# Refining a minibinder against neurotrophin 4

The target was neurotrophin 4 from Neopterygii, the group that includes most ray-finned fishes. Its binding site combined a strand near the start of the chain, a leucine-rich helical patch, and further strands bearing aromatic and basic side chains.

Target sequence: PRVLFSPSPSPPDHPPLLLLLEAGLLTEEEEEEEEEEEERKDQGRAAARGGDGSVCESVSEWVTDKKTAIDNHGRTVAVLPEVQTQTGPLKQYFYETRCRPAGGAPGSAGGAGLSGGACLGVDKRQWVSECKPKQSFVRALTTDANKKKGWRWIRIDTSCVCVLLSRASRN

Starting binder, 63 residues: QLDNLVVIYSPDYDAIVFRFDEDGDVVLFARMTGRNDVQFLERDEVAEFFQDSDLLALLFKRR

Here is the predicted structure of the unmutated complex.
């Protein structure tokens, strides 16, 4: 999950995927994706230490101060920073995955929607490459331009993927 | 890809998990009261749990 409502002023270190897996709340497809992601993390760490590298470096972090977003109709909506409940206020947090900026320090995150550098491990004689952010829709509590509260689909950055262009096109 | 799960923590150690379909309708409600205690809830039961909360009141309105 990438949307969390929490009474804590600090988000947890990671989304509660293990808790959801143990509770049986993930589909078989989501369980397979979690296992594949853990294998990629282990391979990526080994690769960074001396093996195959990831083609695009990304950083995942909780965004605790999101103020605006673009909904699934292309409109700007305001993100509610908190919501009142019977047991007190809950803060709305988003777990986003962004590209490392071109020339940035290892582990640094770029701004929302910003591209990374060229893809690692790509034959530059054949390809021009770029690490580009990929967005997904999440369900978030927001207000529209008319100040109406509602759950809306908004875009957030969820991965960084390599895009290839052939150098042959420069003919 | 997730079916857009949302997790809501309660100060009383409960977590509520919602799953949305692509139309924005909630298709799963679960209450977690500890590590191994999961209760799947019907729509009526969720409404009683979080009465008078904009968070839950807005879940069931169609737009």
């Amino acid at each position: 999950p990438r949307v969390l409502f929490s009474p804590s002023p600090s988000p947890p270190d990671h989304p509660p995927l293990l808790l959801l897996l143990e509770a049986g709340l993930l589909t078989e497809e989501e369980e397979e994706e979690e296992e594949e992601e853990e294998e990629r993390k282990d391979q990526g760490r080994a690769a960074a230490r001396g093996g195959d590298g990831s083609v695009c470096e990304s950083v995942s972090e909780w965004v605790t101060d999101k103020k605006t977003a673009i909904d699934n109709h292309g409109r700007t909506v305001a993100v509610l920073p908190e919501v009142q409940t019977q047991t007190g206020p809950l803060k709305q947090y988003f777990y986003e995955t962004r590209c490392r900026p071109a020339g940035g320090a290892p582990g640094s995150a770029g701004g929302a929607g910003l591209s990374g550098g060229a893809c690692l491990g790509v034959d530059k004689r054949q390809w021009v490459s770029e690490c580009k952010p990929k967005q997904s829709f999440v369900r978030a509590l927001t207000t529209d331009a008319n100040k109406k509260k509602g759950w809306r689909w908004i875009r957030i950055d969820t991965s960084c993927v390599c895009v290839l262009l052939s150098r042959a096109s420069r003919n | 890809q997730l079916d857009n799960l949302v997790v809501i923590y309660s100060p009383d150690y409960d977590a509520i998990v919602f799953r949305f379909d692509e139309d924005g309708d909630v298709v799963l409600f679960a209450r977690m009261t500890g590590r191994n205690d999961v209760q799947f809830l019907e729509r009526d039961e969720v409404a009683e749990f979080f009465q008078d909360s904009d968070l839950l009141a807005l879940l069931f309105k169609r737009r």

All structures and changes in binding described here were computed, and none was measured. Every swap was made in the binder, and each mutant was built from and compared with the baseline, the best design up to that point.

## 1. Asp21Glu, Leu55Met and Leu58Asn

Together, these swaps probably meant a large loss in affinity. In the starting binder, Leu55 of the second helix nestled against target Phe5, Val83 and Trp151, Leu58 lay against target Lys149, and Asp21 grazed target Trp153. The mutant could not be placed reliably, so its contacts were unknown. Disturbing two hydrophobic interface residues was a plausible cause.

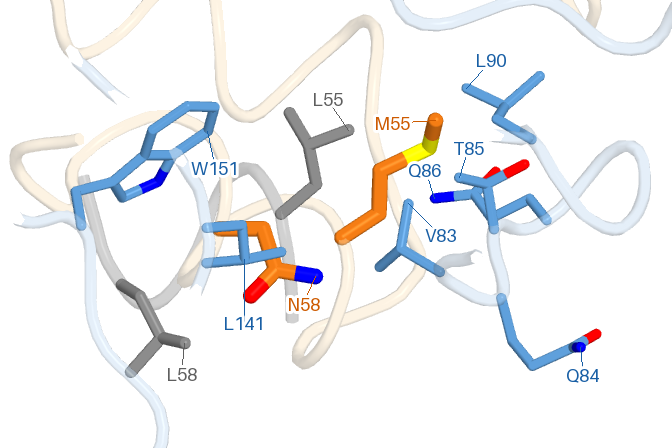
Leu55Met and Leu58Asn, overlaid on the earlier pose near target Val83, Leu141 and Trp151, with old side chains gray, new ones orange and target residues blue. Only one of the repeated predictions is pictured each time, with dashes for its possible hydrogen bonds; the text counts only contacts that most of the models share.

## 2. Val7Ile, Gln51Arg and Lys61Pro

All told, this mutant was predicted to bind more strongly. Binder residue 7, in the first strand, kept its backbone hydrogen bonds to target Val3 and Phe5 and its contacts with target Pro1, Leu4 and Pro16. The larger isoleucine also reached target Leu20. Binder residue 51 still only brushed target Gln86, and residue 61 made no lasting contact.

Better hydrophobic filling was a reasonable explanation, although no swap was tested alone. All three entered the baseline.

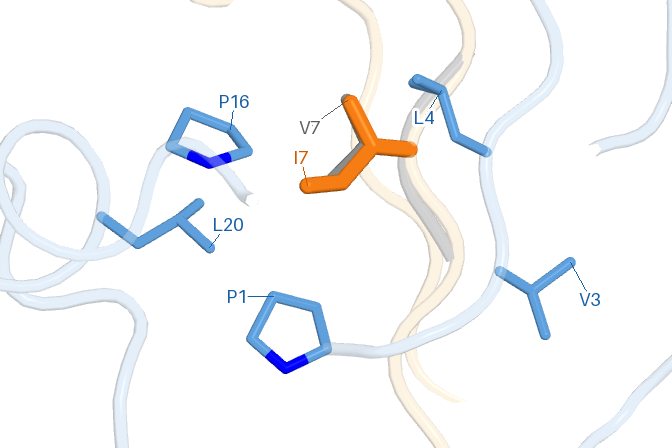
Val7Ile among target Pro1, Val3, Leu4, Pro16 and Leu20.

## 3. Ile7Arg, Arg19Ser and Leu28Val

This mutant probably bound far less strongly and was set aside. Binder Arg7 preserved the strand pairing and hydrogen-bonded to the backbone of target Leu17, but lost target Pro1, Pro16 and Leu20. Binder Ser19 gave up arginine's links to target Leu25 and Glu30, while residue 28 remained marginal. A charge in the nonpolar surroundings of position 7 may have been costly.

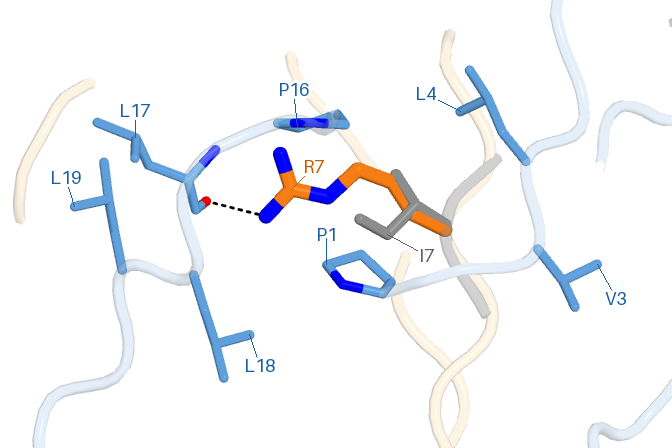
Ile7Arg beside target Pro1, Leu4, Pro16 and Leu17.

## 4. Asp54Gly

The predicted effect of Asp54Gly was unfavorable, so the baseline stood. In the binder's second helix, the aspartate had lightly touched target Val83, Gln84 and Lys149, whereas glycine made no steady contact. A backbone hydrogen bond from binder Phe49 to target Gln86 also disappeared. Glycine removed a negative charge near a lysine and may have loosened the helix.

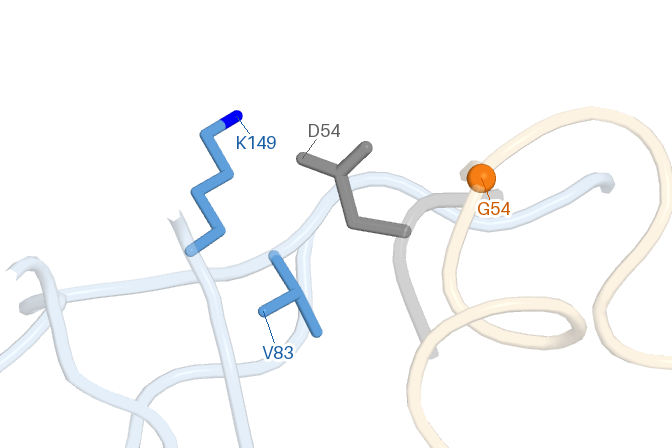
Asp54Gly with target Val83 and Lys149.

## 5. Arg19Lys

With Arg19Lys on the binder, predicted binding rose sharply, and the mutant became the baseline. In the second strand, arginine had formed a salt bridge with target Glu30 and a hydrogen bond to the backbone of target Leu25. Lysine held neither.

Elsewhere, binder Leu5 moved from target Pro1 to Leu25, binder Val6 gained target Arg139, and binder Asn4 and Phe20 left target Trp153. Binder Asp3 also approached the like-charged target Glu30. The interface seemed to have resettled, but these contacts did not clearly explain the gain. Merely shedding arginine's bonds was no guarantee, since mutant 3 had lost them too.

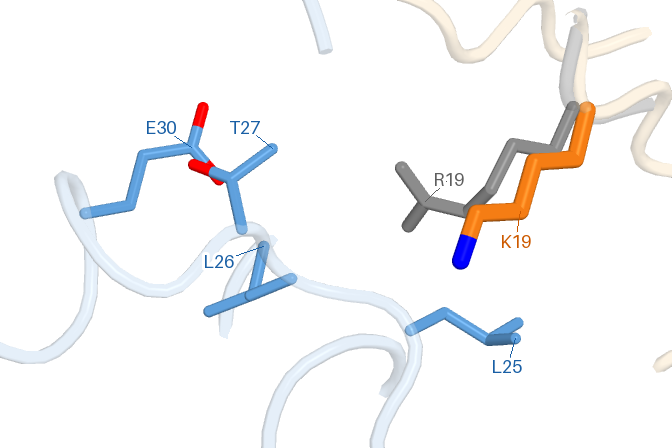
Arg19Lys near target Leu25, Leu26, Thr27 and Glu30.

## 6. Gln1Asn, Leu28Lys and Asp54Gly

The likely result of these swaps was a steep drop in affinity, and none was kept. Binder Asn1 retained the backbone hydrogen bond to target Phe137, and Lys28 made fuller contact with target Leu25. However, Gly54 lost the salt bridge to target Lys149 that aspartate made in this baseline, and neighboring Leu55 let go of target Phe5. Asp54Gly had already been unfavorable alone and probably contributed.

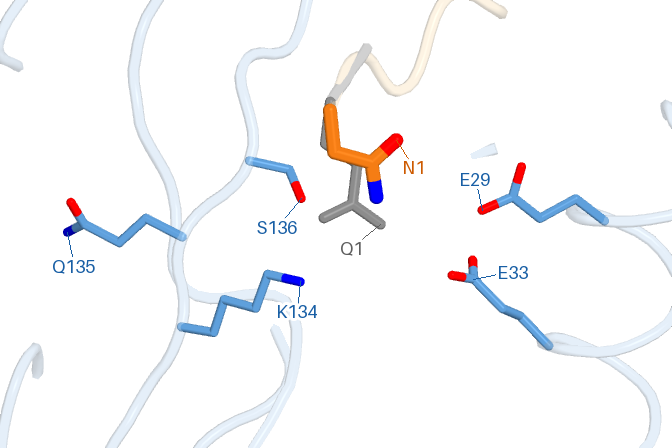
Gln1Asn with target Glu29, Glu33, Lys134, Gln135 and Ser136.

## 7. Phe20Met, Glu22Ile and Phe49Tyr

Overall, this mutant was expected to bind much more weakly and was dropped. Binder Met20 met target Arg139 and Trp151 just as phenylalanine had, while residues 22 and 49 stayed at the fringe. A flat ring may have suited those arginine and tryptophan neighbors better than a flexible chain, but the similar contacts left the cause uncertain.

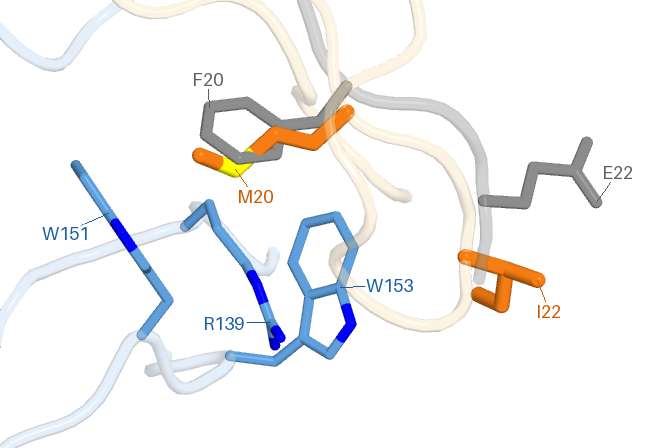
Phe20Met and Glu22Ile beside target Arg139, Trp151 and Trp153.

## 8. Val17Ile

The Val17Ile mutant probably bound about as strongly as the baseline, which stayed in place. The extra carbon, in the binder's second strand, turned a glancing touch on target Leu20 into firmer packing. Closer contact alone evidently did not ensure a predicted gain.

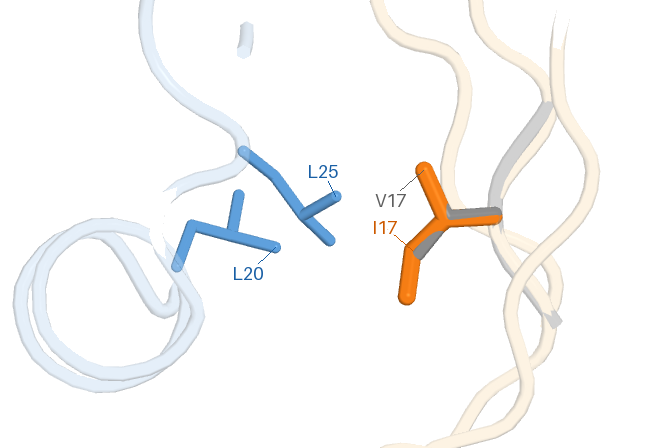
Val17Ile with target Leu20 and Leu25.

## 9. Gln1Asn, Leu2Asp and Phe18Leu

The computed effect of this combination was unfavorable, and it was not carried forward. Binder Leu2 had rested against target Phe137 and Trp153, but Asp2 lay by target Pro1 and Leu26. Binder Asn1 lost the backbone bond to target Phe137, and Leu18 lost target Trp151. Because Asn1 had kept that bond in mutant 6, the charged residue 2 was the likelier reason the tail moved.

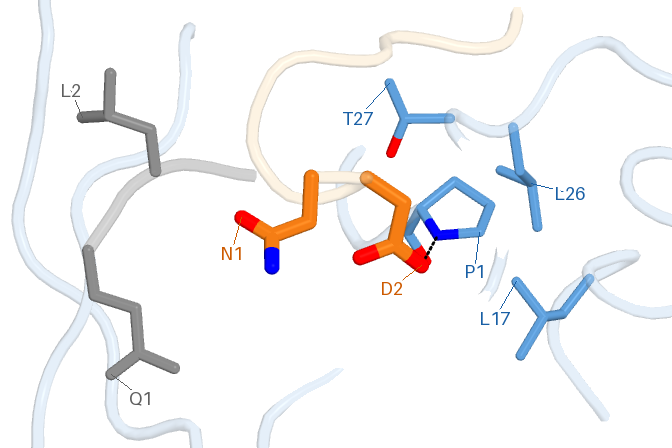
Leu2Asp and Gln1Asn near target Pro1, Leu17, Leu26 and Thr27, with the old binder overlaid on the new pose.

## 10. Asp23Pro

Asp23Pro took predicted binding below the baseline and was discarded. This binder loop position skimmed target Trp153 before the swap, and also target Arg139 afterward. Binder Phe20 and Glu22 regained contact with target Trp153, while binder Leu5 lost target Leu25. Proline's rigid backbone may have reshaped the loop, partly undoing the arrangement seen after Arg19Lys.

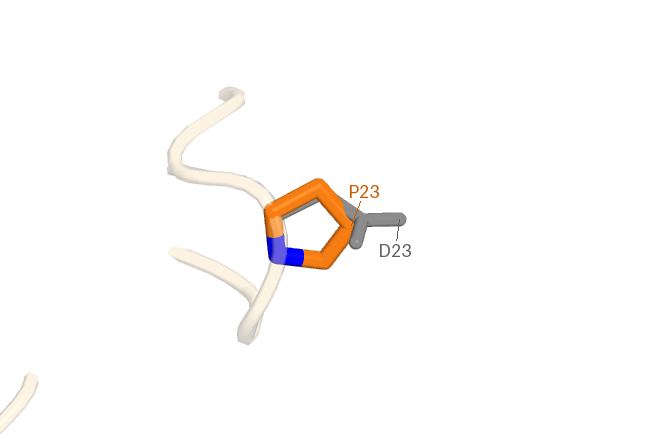
Asp23Pro, with no target residue close enough to be drawn.

## 11. Arg35Pro, Val46Ala and Arg51Lys

This trio probably cost a great deal of affinity, leaving the baseline unchanged. Binder Pro35 lost a faint contact with target Glu22, residue 46 remained off the interface, and Lys51 still grazed target Gln86. Farther away, binder Val6 lost target Arg139 and binder Phe18 lost target Trp151. Such indirect changes suggested an altered binder shape or seating.

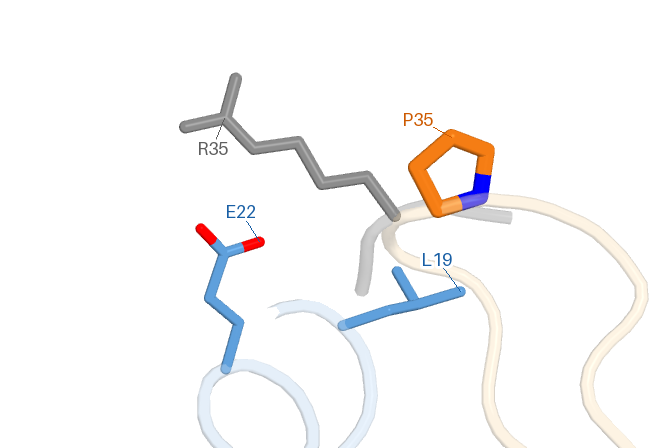
Arg35Pro near target Leu19 and Glu22.

## 12. Val6Leu, Glu22His and Glu48Ser

Taken together, these swaps were predicted to weaken binding greatly, and they were left behind. Binder Leu6 kept target Val3, Phe5 and Trp151 but lost Arg139. Binder Ser48 lacked the earlier backbone hydrogen bond to target Gln86, and His22 stayed peripheral. Valine, branched close to the backbone, favors strands and may have fitted better, though its role was not isolated.

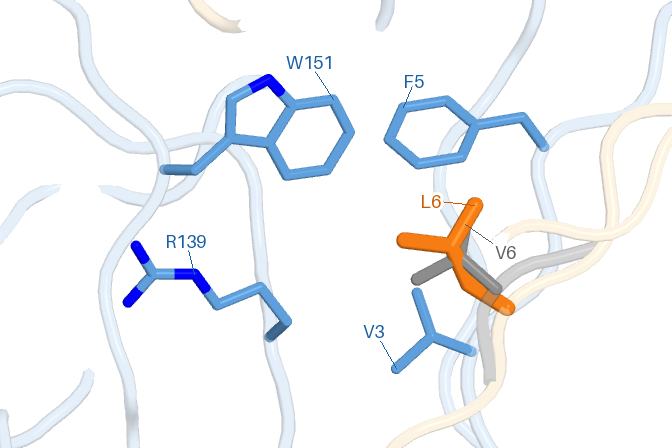
Val6Leu among target Val3, Phe5, Arg139 and Trp151.

## 13. Leu5Phe, Val17Leu and Leu55Asn

This mutant probably bound much less strongly and was not retained. Binder Leu5 had contacted target Leu25, Val17 had brushed target Leu20, and Leu55 had sat against target Phe5, Val83 and Trp151. No trustworthy binding pose emerged. As in mutant 1, Leu55 had been replaced, hinting that its branched, nonpolar shape mattered, although both mutants carried other swaps.

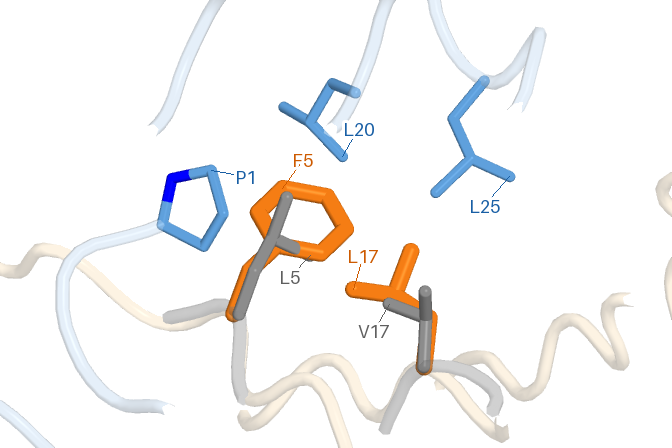
Leu5Phe and Val17Leu with target Pro1, Leu20 and Leu25.

## 14. Arg35Pro, Val46Ala and Phe49Tyr

The modelled effect of these swaps was strongly unfavorable, so the baseline held. Binder residue 35 still skirted target Leu19 and Glu22, Ala46 made no lasting contact, and Tyr49 drifted from target Gln86. Binder Phe18, Asp54 and Leu55 lost target Trp151, Lys149 and Phe5, respectively. The swaps shared with mutant 11 came under suspicion, as proline can strain a loop and alanine can leave a cavity.

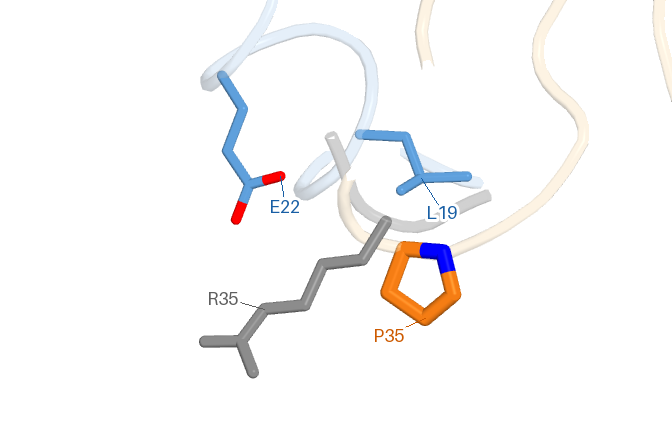
Arg35Pro beside target Leu19 and Glu22.

## 15. Leu5Arg, Glu22Phe and Arg35Trp

With these swaps on the binder, predicted binding fell far below the baseline, and none was adopted. Binder Arg5 exchanged target Leu25 for Pro1, Trp35 settled against target Leu17, and Phe22 only grazed target Trp153. Placing a charge beside the target's leucine patch may have outweighed the new aromatic contact.

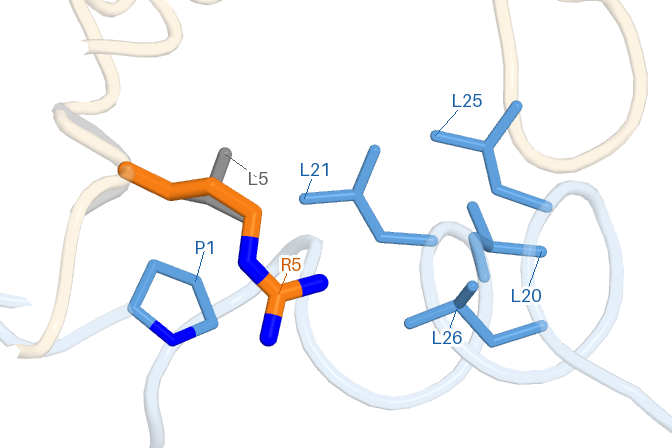
Leu5Arg near target Pro1, Leu20, Leu21, Leu25 and Leu26.

## 16. Phe18Leu

Phe18Leu by itself probably meant a loss in affinity, and the baseline was kept. In the binder's second strand, phenylalanine had pressed against target Trp151, which the smaller leucine scarcely reached. New contacts from binder Leu5 and Phe20 apparently did not compensate. With mutant 9, this suggested that the ring supplied useful reach toward the tryptophan.

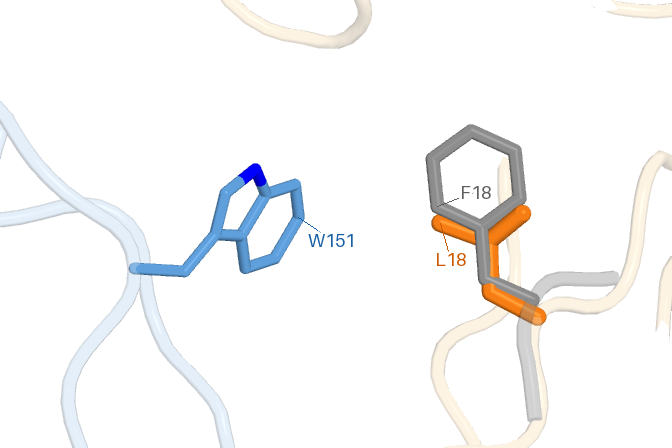
Phe18Leu beside target Trp151.

## The final design

The best design was mutant 5, carrying Val7Ile, Arg19Lys, Gln51Arg and Lys61Pro. It was predicted to bind far better than the starting binder, with a confidently modelled interface.

Final sequence: QLDNLVIIYSPDYDAIVFKFDEDGDVVLFARMTGRNDVQFLERDEVAEFFRDSDLLALLFPRR

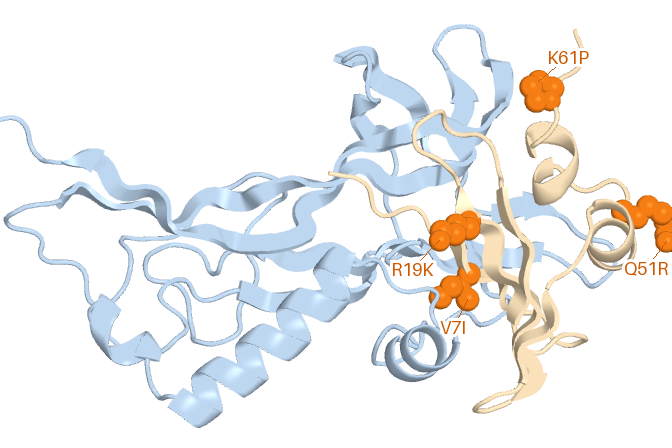
The whole final complex, with the target pale blue, the binder pale orange and side chains that differ from the start shown as orange spheres.

## What this target wants from a binder

The predictions favored a binder strand paired through the backbone of residues 7 and 9 with target Val3 and Phe5. Its side chains were nonpolar: Leu5 against target Leu25, compact Val6 against target Phe5 and Trp151, and Ile7 reaching target Leu20. Binder Val6, Phe18, Phe20, Leu55 and Leu59 gathered around target Trp151, and binder Leu2 covered target Phe137 and Trp153.

Single swaps gave the clearest guidance, favoring an aromatic ring at binder position 18, lysine over arginine at 19, aspartate over proline at 23, and aspartate over glycine at 54, near target Lys149. Position 17 accepted valine or isoleucine.

Combined swaps argued more tentatively against charges at binder positions 2, 5 and 7, against replacing Val6, Phe20 or Leu55, and against pairing Pro35 with Ala46.